What Makes a Minibinder Suit a Roadblock/LAMTOR2 Domain Protein?

The target is the Roadblock/LAMTOR2 domain-containing protein from Thiopseudomonas alkaliphila.

Target sequence: MLNYQLTKGSYIYPTPAGAYYAVTNKQKDAARNFLITLMSCNQSPELTEETLCELSGMALEDTLILLERLQSSGLVQAINEPIDVIQLSLEDALPSLLQRLSGSEKALLADENGFYLSSYGFHHESSEELAGLAAELSKLQERYVGLLTGNLNYQSCAIGVINAAGHSDIGFWPMHVGQQHFILVLSGTPQLNKNSLVELVWLLINRYGTEK
Starting minibinder sequence: GRIQVRRNHNVEPDEDGNERRYILEQIREYDEDGEVERQIVRVYLLDEDGNLEFVEEKTREFPR

The predicted pose of the binder on its target:
Amino acid sequence: MLNYQLTKGSYIYPTPAGAYYAVTNKQKDAARNFLITLMSCNQSPELTEETLCELSGMALEDTLILLERLQSSGLVQAINEPIDVIQLSLEDALPSLLQRLSGSEKALLADENGFYLSSYGFHHESSEELAGLAAELSKLQERYVGLLTGNLNYQSCAIGVINAAGHSDIGFWPMHVGQQHFILVLSGTPQLNKNSLVELVWLLINRYGTEK
Amino acid sequence: GRIQVRRNHNVEPDEDGNERRYILEQIREYDEDGEVERQIVRVYLLDEDGNLEFVEEKTREFPR
């Protein structure tokens, strides 16, 4: 059985896949709204019917259908104790989070305007150039989102430099948080299946995600 | 144009492999069409005591 049951003392928490789904594009849907609302909290919410309806903004019957879809898609999980959002400021947390998200421990978080917020592992001149490249690639990603995630139904429009062995040398991963368009730049193997992604996305949503 | 200013943090290894923390102050000036016209970057090294040491300032022009 892969479905979680509503029990007292259980809490809902996103998986890394769920965190990525929440920010991978700007399109509104019930799943994305649920995940964003979940990561707007200061602590993982208790798995109760009341809390689930608050997260979804829908009636109970529709909320339970959504929860089943989220669970079966691997976007949320149940945990036995609540987890608080990281108590560090975004500025203090970013370098170590970025380090852990890259298999070569070189990563940065850029915006669409050619700035970056933080970088780990790159020389600062490289960070500047990569932020510029990320801004250029973000324009391309936005231009073709309809083809890639619409017509072709892919789960992202990330762009990367792929070597002859088919491995990523560096990848550019769009993240949409509130009105902000970030690009996560990861050298080497992307470590997007790690809890550090949940922590990063949760911090970004808490900082940028609820007011615009 | 508009002017945007942002501070960012860069952590990079030095020649001995120790981690150095830099603070970069990026200043972007935009033309009337909203395209970047000039970027000024001031680079500071953050030492162990929390003091900033100026390292360099660079200017890049973006022609149309």

Every structure here, and every change in binding, is predicted rather than measured.

On the binder's first strand, what happens when H9E and E12A are made together in the starting design?
Prediction: binding is unchanged, so the starting design remains the running best. Neither the start nor this variant settles into a reliable modelled position on the target. Without one, there are no contacts to explain the result or to separate the two substitutions.

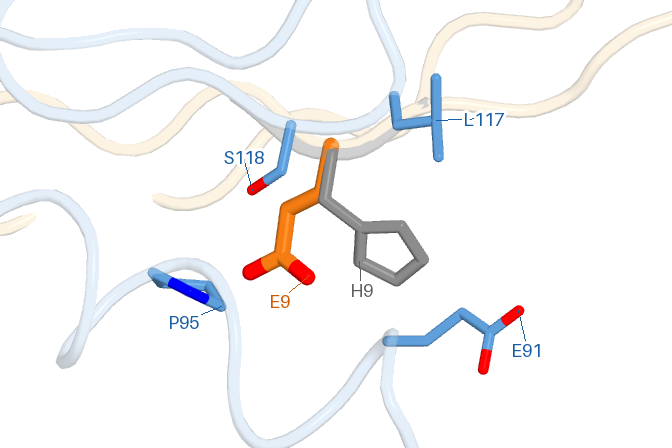
Close-up of H9E, with the old side chain gray, the new one orange, and the target's Glu91, Pro95, Leu117 and Ser118 blue. The close-ups each come from a single predicted structure, whose polar contacts are dashed; some don't hold up in repeat predictions, and the text doesn't count them.

What does E12Y do on its own, at that same first-strand position?
Prediction: binding is improved, and E12Y joins the running best. The starting model offers no reliable contacts for Glu12, whereas Tyr12 rests against the target's Phe122, His123 and His124. A likely reason is that an aromatic ring suits this aromatic-rich patch better than a charged carboxylate.

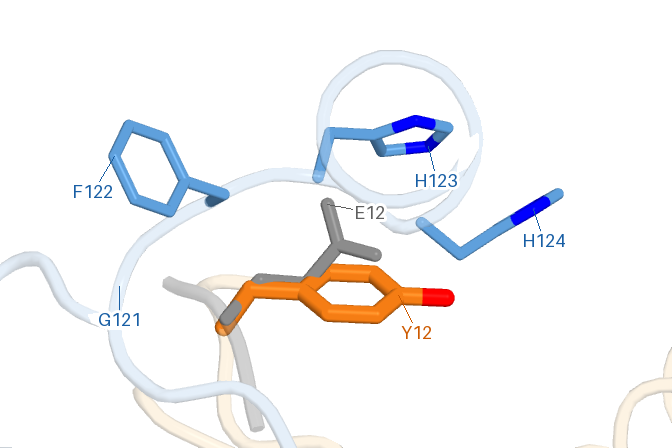
Close-up of E12Y, with the target's Gly121, Phe122, His123 and His124.

How does the binder respond to V11T on strand 1 combined with V41K on strand 3?
Prediction: binding is sharply reduced, and the running best stays as it was. There, Val11 packs against the target's Pro95 and Tyr120 while its backbone pairs with Ser119 and Gly121. Val41 only grazes His124 and Glu128. The variant has no dependable pose, so these contacts can't be traced any further. Threonine's greater polarity may suit the Val11 site poorly, but the two effects are not separated.

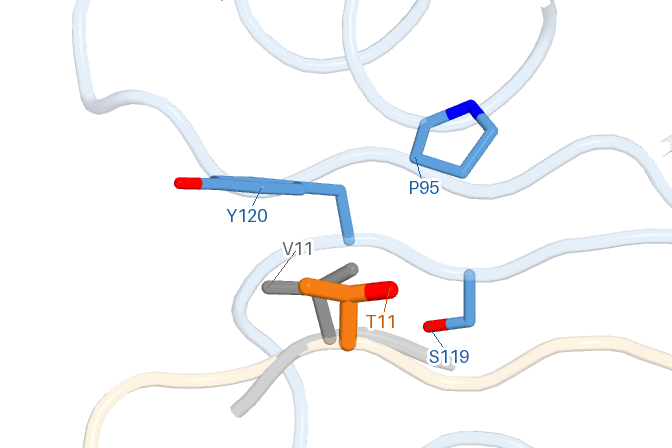
Close-up of V11T, with the target's Pro95, Ser119 and Tyr120.

Is a nonpolar side chain, N10V, a good replacement on strand 1?
Prediction: the effect is negative, and the substitution is not kept. Asn10 both hydrogen-bonds to and packs on the target's Tyr116. Val10 still packs there and also reaches Ser119, but the hydrogen bond is gone. Nearby, Asn8 loses its packing on Tyr116, and His9 loses a backbone pairing with Ser119. The simplest inference is that valine's side chain cannot hydrogen-bond, and the extra packing doesn't make up for it.

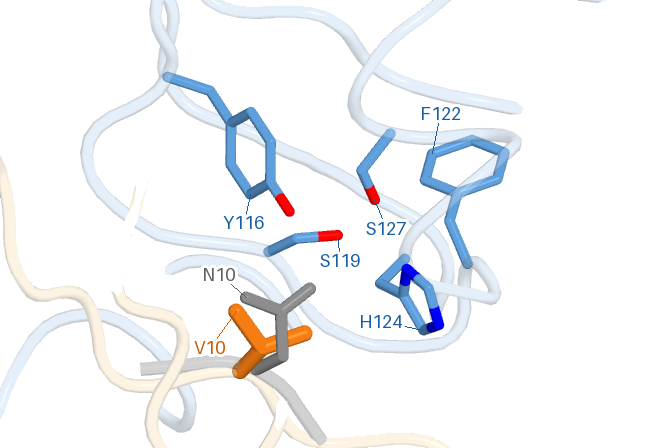
Close-up of N10V, with the target's Tyr116, Ser119, Phe122, His124 and Ser127.

What if position 10 becomes a small polar residue, N10S, alongside E56R on strand 4?
Prediction: binding is reduced, and the running best still has Asn10 and Glu56. Asn10 makes the Tyr116 contacts just described, while Glu56 touches the target's His124 only lightly. The variant gives no trustworthy pose. Serine may be too short to replace asparagine's contacts, but Arg56 could also be responsible.

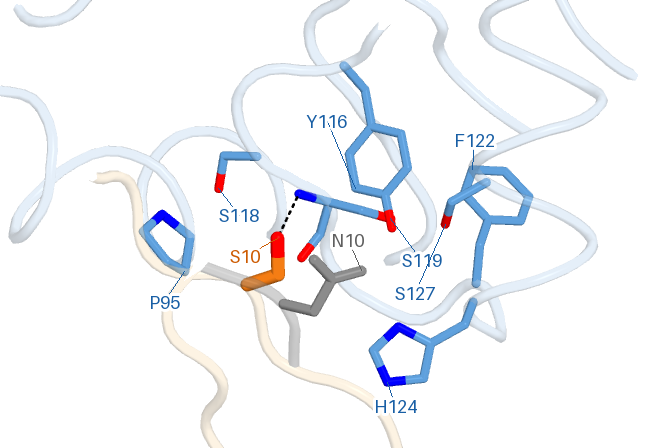
Close-up of N10S, with the target's Tyr116, Pro95, Ser118, Ser119, Phe122, His124 and Ser127.

And if position 10 takes a negative charge, with N10D alone?
Prediction: binding is improved, and Asp10 enters the running best. It keeps both the hydrogen bond to the target's Tyr116 and the packing on it, and adds contact with Ser119. His9 again loses its backbone pairing with Ser119, so the gain is not free. Aspartate is close to asparagine in size and can still hydrogen-bond, which may be why it succeeds where valine does not.

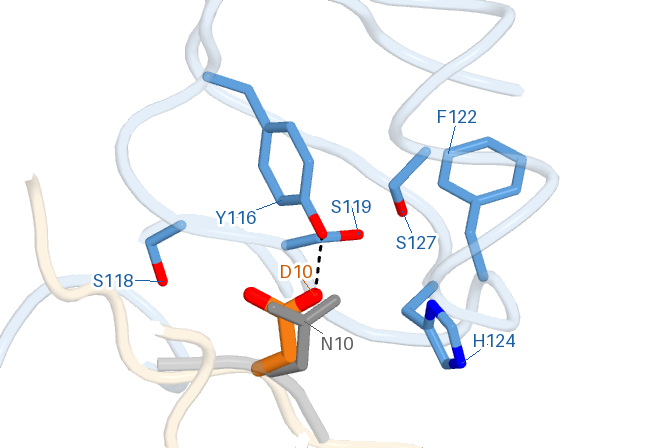
Close-up of N10D, with the target's Tyr116, Ser118, Ser119, Phe122, His124 and Ser127.

Does shortening an acidic side chain on strand 2, with E25D, matter?
Prediction: binding is unchanged, and the running best keeps Glu25. Neither Glu25 nor Asp25 holds a steady contact with the target. The charge is also the same, so a flat result is unsurprising.

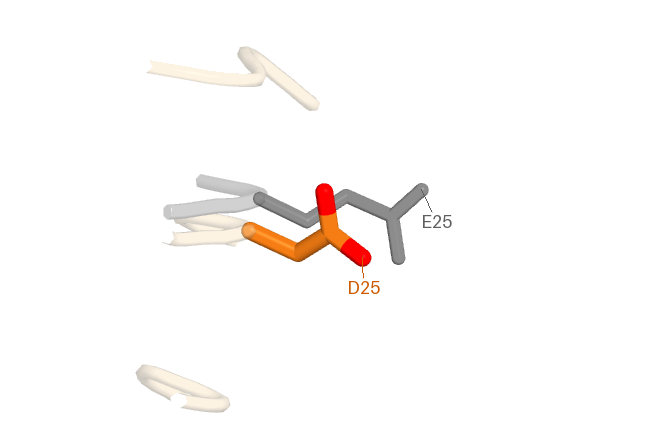
Close-up of E25D, where no target residue is close enough to be drawn.

Back on strand 1, what is the combined effect of N8R and Y12E?
Prediction: binding falls sharply, and neither substitution is carried forward. In the running best, Asn8 packs on the target's Tyr116 and Leu117, and Tyr12 covers Phe122, His123 and His124. The variant has no reliable pose. Losing the aromatic ring at position 12 probably contributes, given the earlier gain from E12Y, but the share due to Arg8 is unknown.

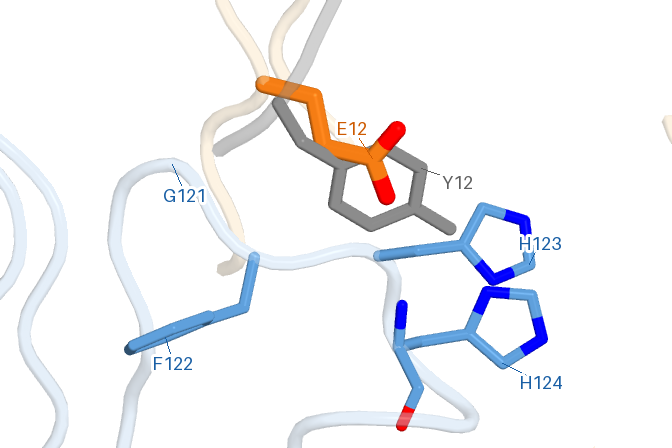
Close-up of Y12E, with the target's Gly121, Phe122, His123 and His124.

Can histidine stand in for arginine on strand 2, as in R21H?
Prediction: the effect is negative, and Arg21 stays in the running best. Arg21 lightly touches the target's Glu91, Asp92 and Pro95, and His21 has no steady contact. His9 also stops packing on Glu91, and Tyr12 on His124. Arginine's firm positive charge probably suits this acidic corner better than histidine, which is often neutral.

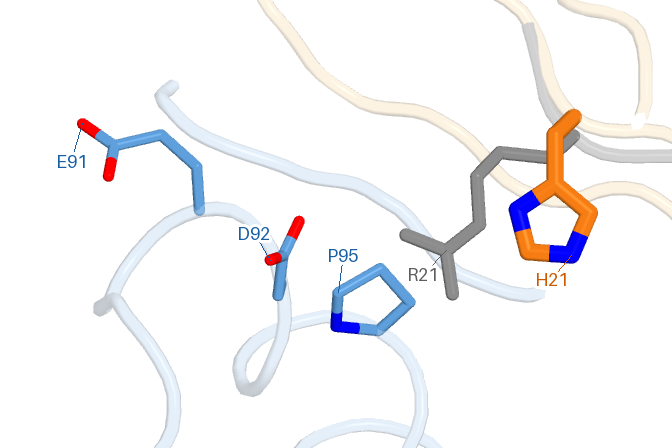
Close-up of R21H, with the target's Glu91, Asp92 and Pro95.

What do N8A on strand 1 and N18E on strand 2 do as a pair?
Prediction: binding is improved, and both substitutions join the running best. Ala8 keeps the packing that Asn8 has on the target's Tyr116 and Leu117, while residue 18 has no steady contact before or after. Elsewhere, His9 gains backbone pairing with Leu117 and Ser119, and Arg28 now packs on Gly114. A small nonpolar residue plausibly suits the spot beside Leu117, but the pair is never split, so Glu18 may also play a part.

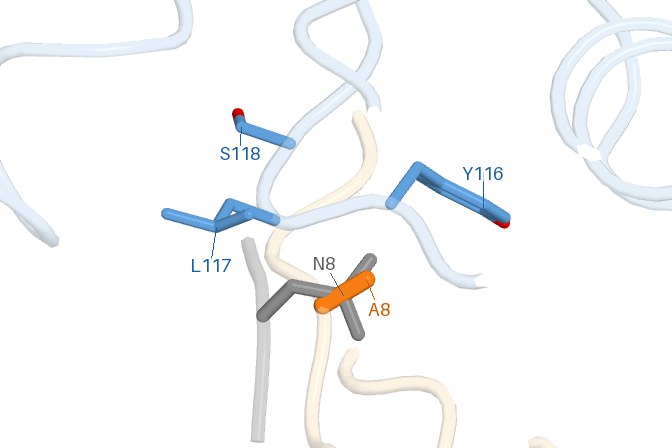
Close-up of N8A, with the target's Tyr116, Leu117 and Ser118.

How does the design fare with L24V on strand 2 and K58E on strand 4?
Prediction: binding is improved, and Val24 and Glu58 both enter the running best. Leu24 packs on the target's His124; Val24 does too, and adds Tyr116. At position 58 the contacts point the other way: Lys58 packs on Glu125 and forms a salt bridge with it, whereas Glu58 sits near Glu125 and Glu128, all negatively charged. The contacts alone don't explain the net gain, and neither substitution can be given the credit.

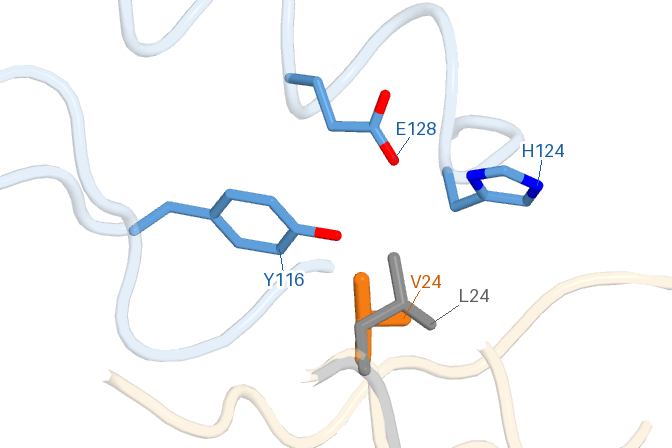
Close-up of L24V, with the target's Tyr116, His124 and Glu128.

Does a slightly larger nonpolar residue in a loop, V36I, change anything?
Prediction: binding is unchanged, and Val36 stays. Neither side chain has a steady contact with the target. The model does move Glu56 out of its unfavorable closeness to the target's Glu125, but no overall benefit follows.

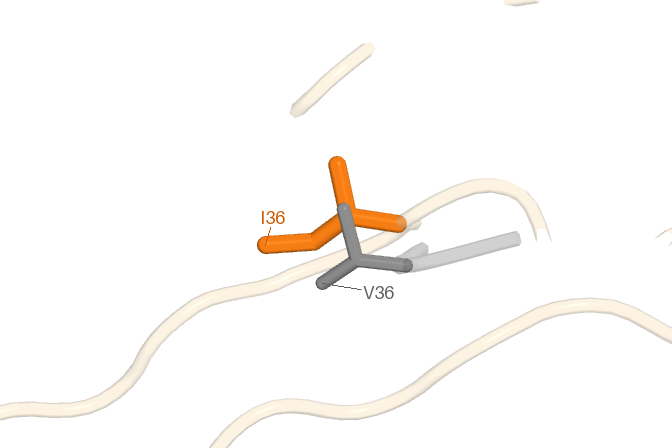
Close-up of V36I, where no target residue is close enough to be drawn.

What happens with V11Y on strand 1 and V43T on strand 3?
Prediction: binding is sharply reduced, and the running best keeps both valines. Val11 packs on the target's Pro95 and Tyr120, with backbone pairing to Ser119 and Gly121, and Val43 packs on His124. No reliable pose survives in the variant. Tyrosine may be too bulky for the Val11 site, though Thr43 could share the blame.

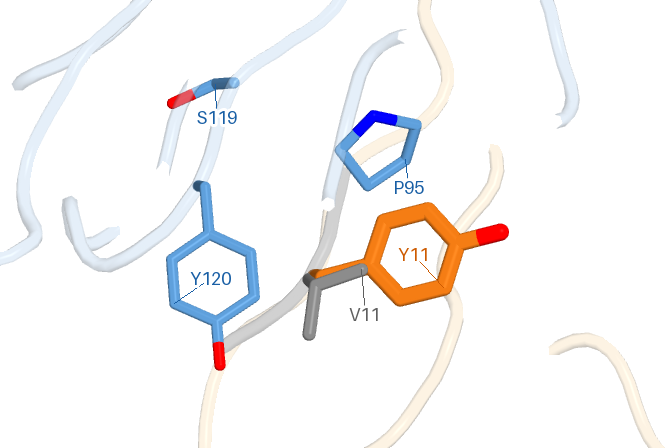
Close-up of V11Y, with the target's Pro95, Ser119 and Tyr120.

Is there anything to gain from T59I on strand 4?
Prediction: binding is unchanged, and Thr59 remains in the running best. Neither threonine nor isoleucine makes a steady contact with the target, which fits the lack of any effect.

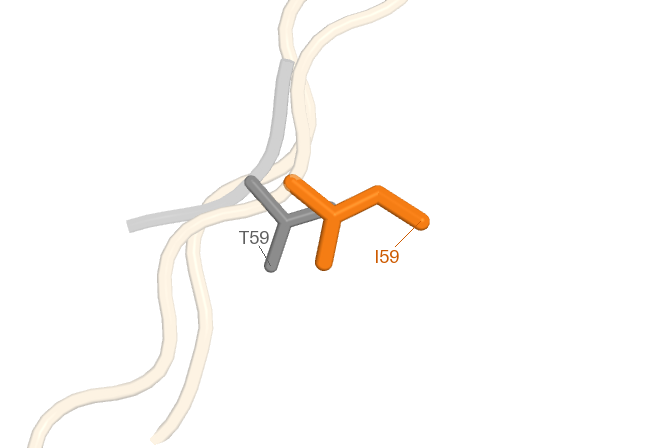
Close-up of T59I, where no target residue is close enough to be drawn.

Can position 24 on strand 2 take an acidic residue, V24E?
Prediction: binding is sharply reduced, and Val24 stays. Val24 packs on the target's Tyr116 and His124. Glu24 forms hydrogen bonds to both and still packs on Tyr116, but it also lies against Glu128, which has the same charge. Gln26 loses its hydrogen bond to the backbone of Tyr116, and Arg28 its packing on Gly114. Repulsion from Glu128 is a likely cause, one the new hydrogen bonds don't offset.

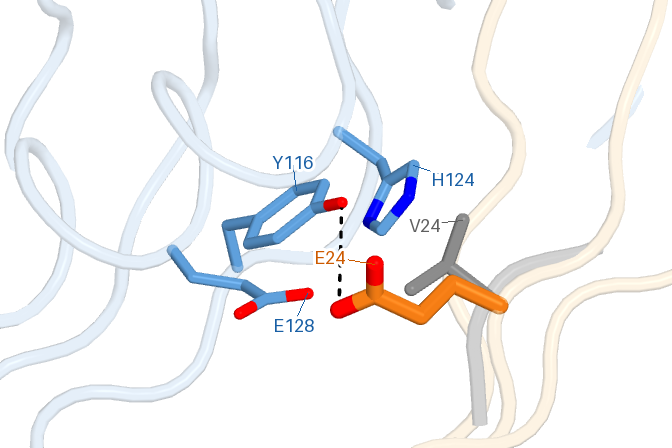
Close-up of V24E, with the target's Tyr116, His124 and Glu128.

The overall best is therefore the design carrying N8A, N10D, E12Y, N18E, L24V and K58E, and its predicted binding is far better than the start's.

Final minibinder sequence: GRIQVRRAHDVYPDEDGEERRYIVEQIREYDEDGEVERQIVRVYLLDEDGNLEFVEEETREFPR

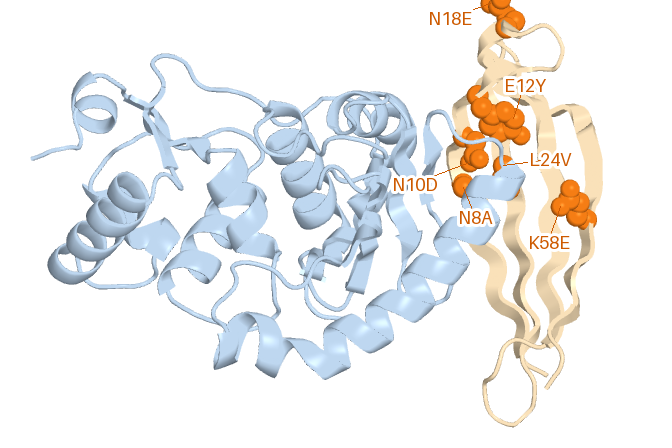
The whole final complex, with the target pale blue, the binder pale orange, and the side chains that differ from the start shown as orange spheres.

What does this target want from a binder? The predictions favor a first strand that pairs, backbone to backbone, with the target's Leu117, Ser119 and Gly121, through His9 and Val11. Along that strand, they favor an aromatic residue at position 12, facing Phe122, His123 and His124. Position 10 wants a side chain that can hydrogen-bond to Tyr116, with aspartate ahead of asparagine and valine behind both. Valine is the safest choice at position 11, since threonine and tyrosine both appear in sharply weaker variants, though each came with a second substitution. Alanine at position 8 looks suitable, with the same caution.

On strand 2, the predictions favor a nonpolar residue at position 24, beside Tyr116 and His124, and warn against glutamate there. Arginine is preferred to histidine at position 21. The final model also shows Arg6 and Arg60 in salt bridges with the target's Asp111 and Glu129, Gln26 and Arg28 hydrogen-bonding to the target's backbone, and Val43 packing on His124. These look worth keeping, although none was tested alone.

The target's acidic residues, Glu125, Glu128 and Glu129 among them, generally argue for positive or neutral partners. Glu58 is the unresolved exception: it came in with an improved pair despite its acidic neighbors. Positions 25, 36 and 59, which lack steady contacts, offer little leverage in the substitutions tried.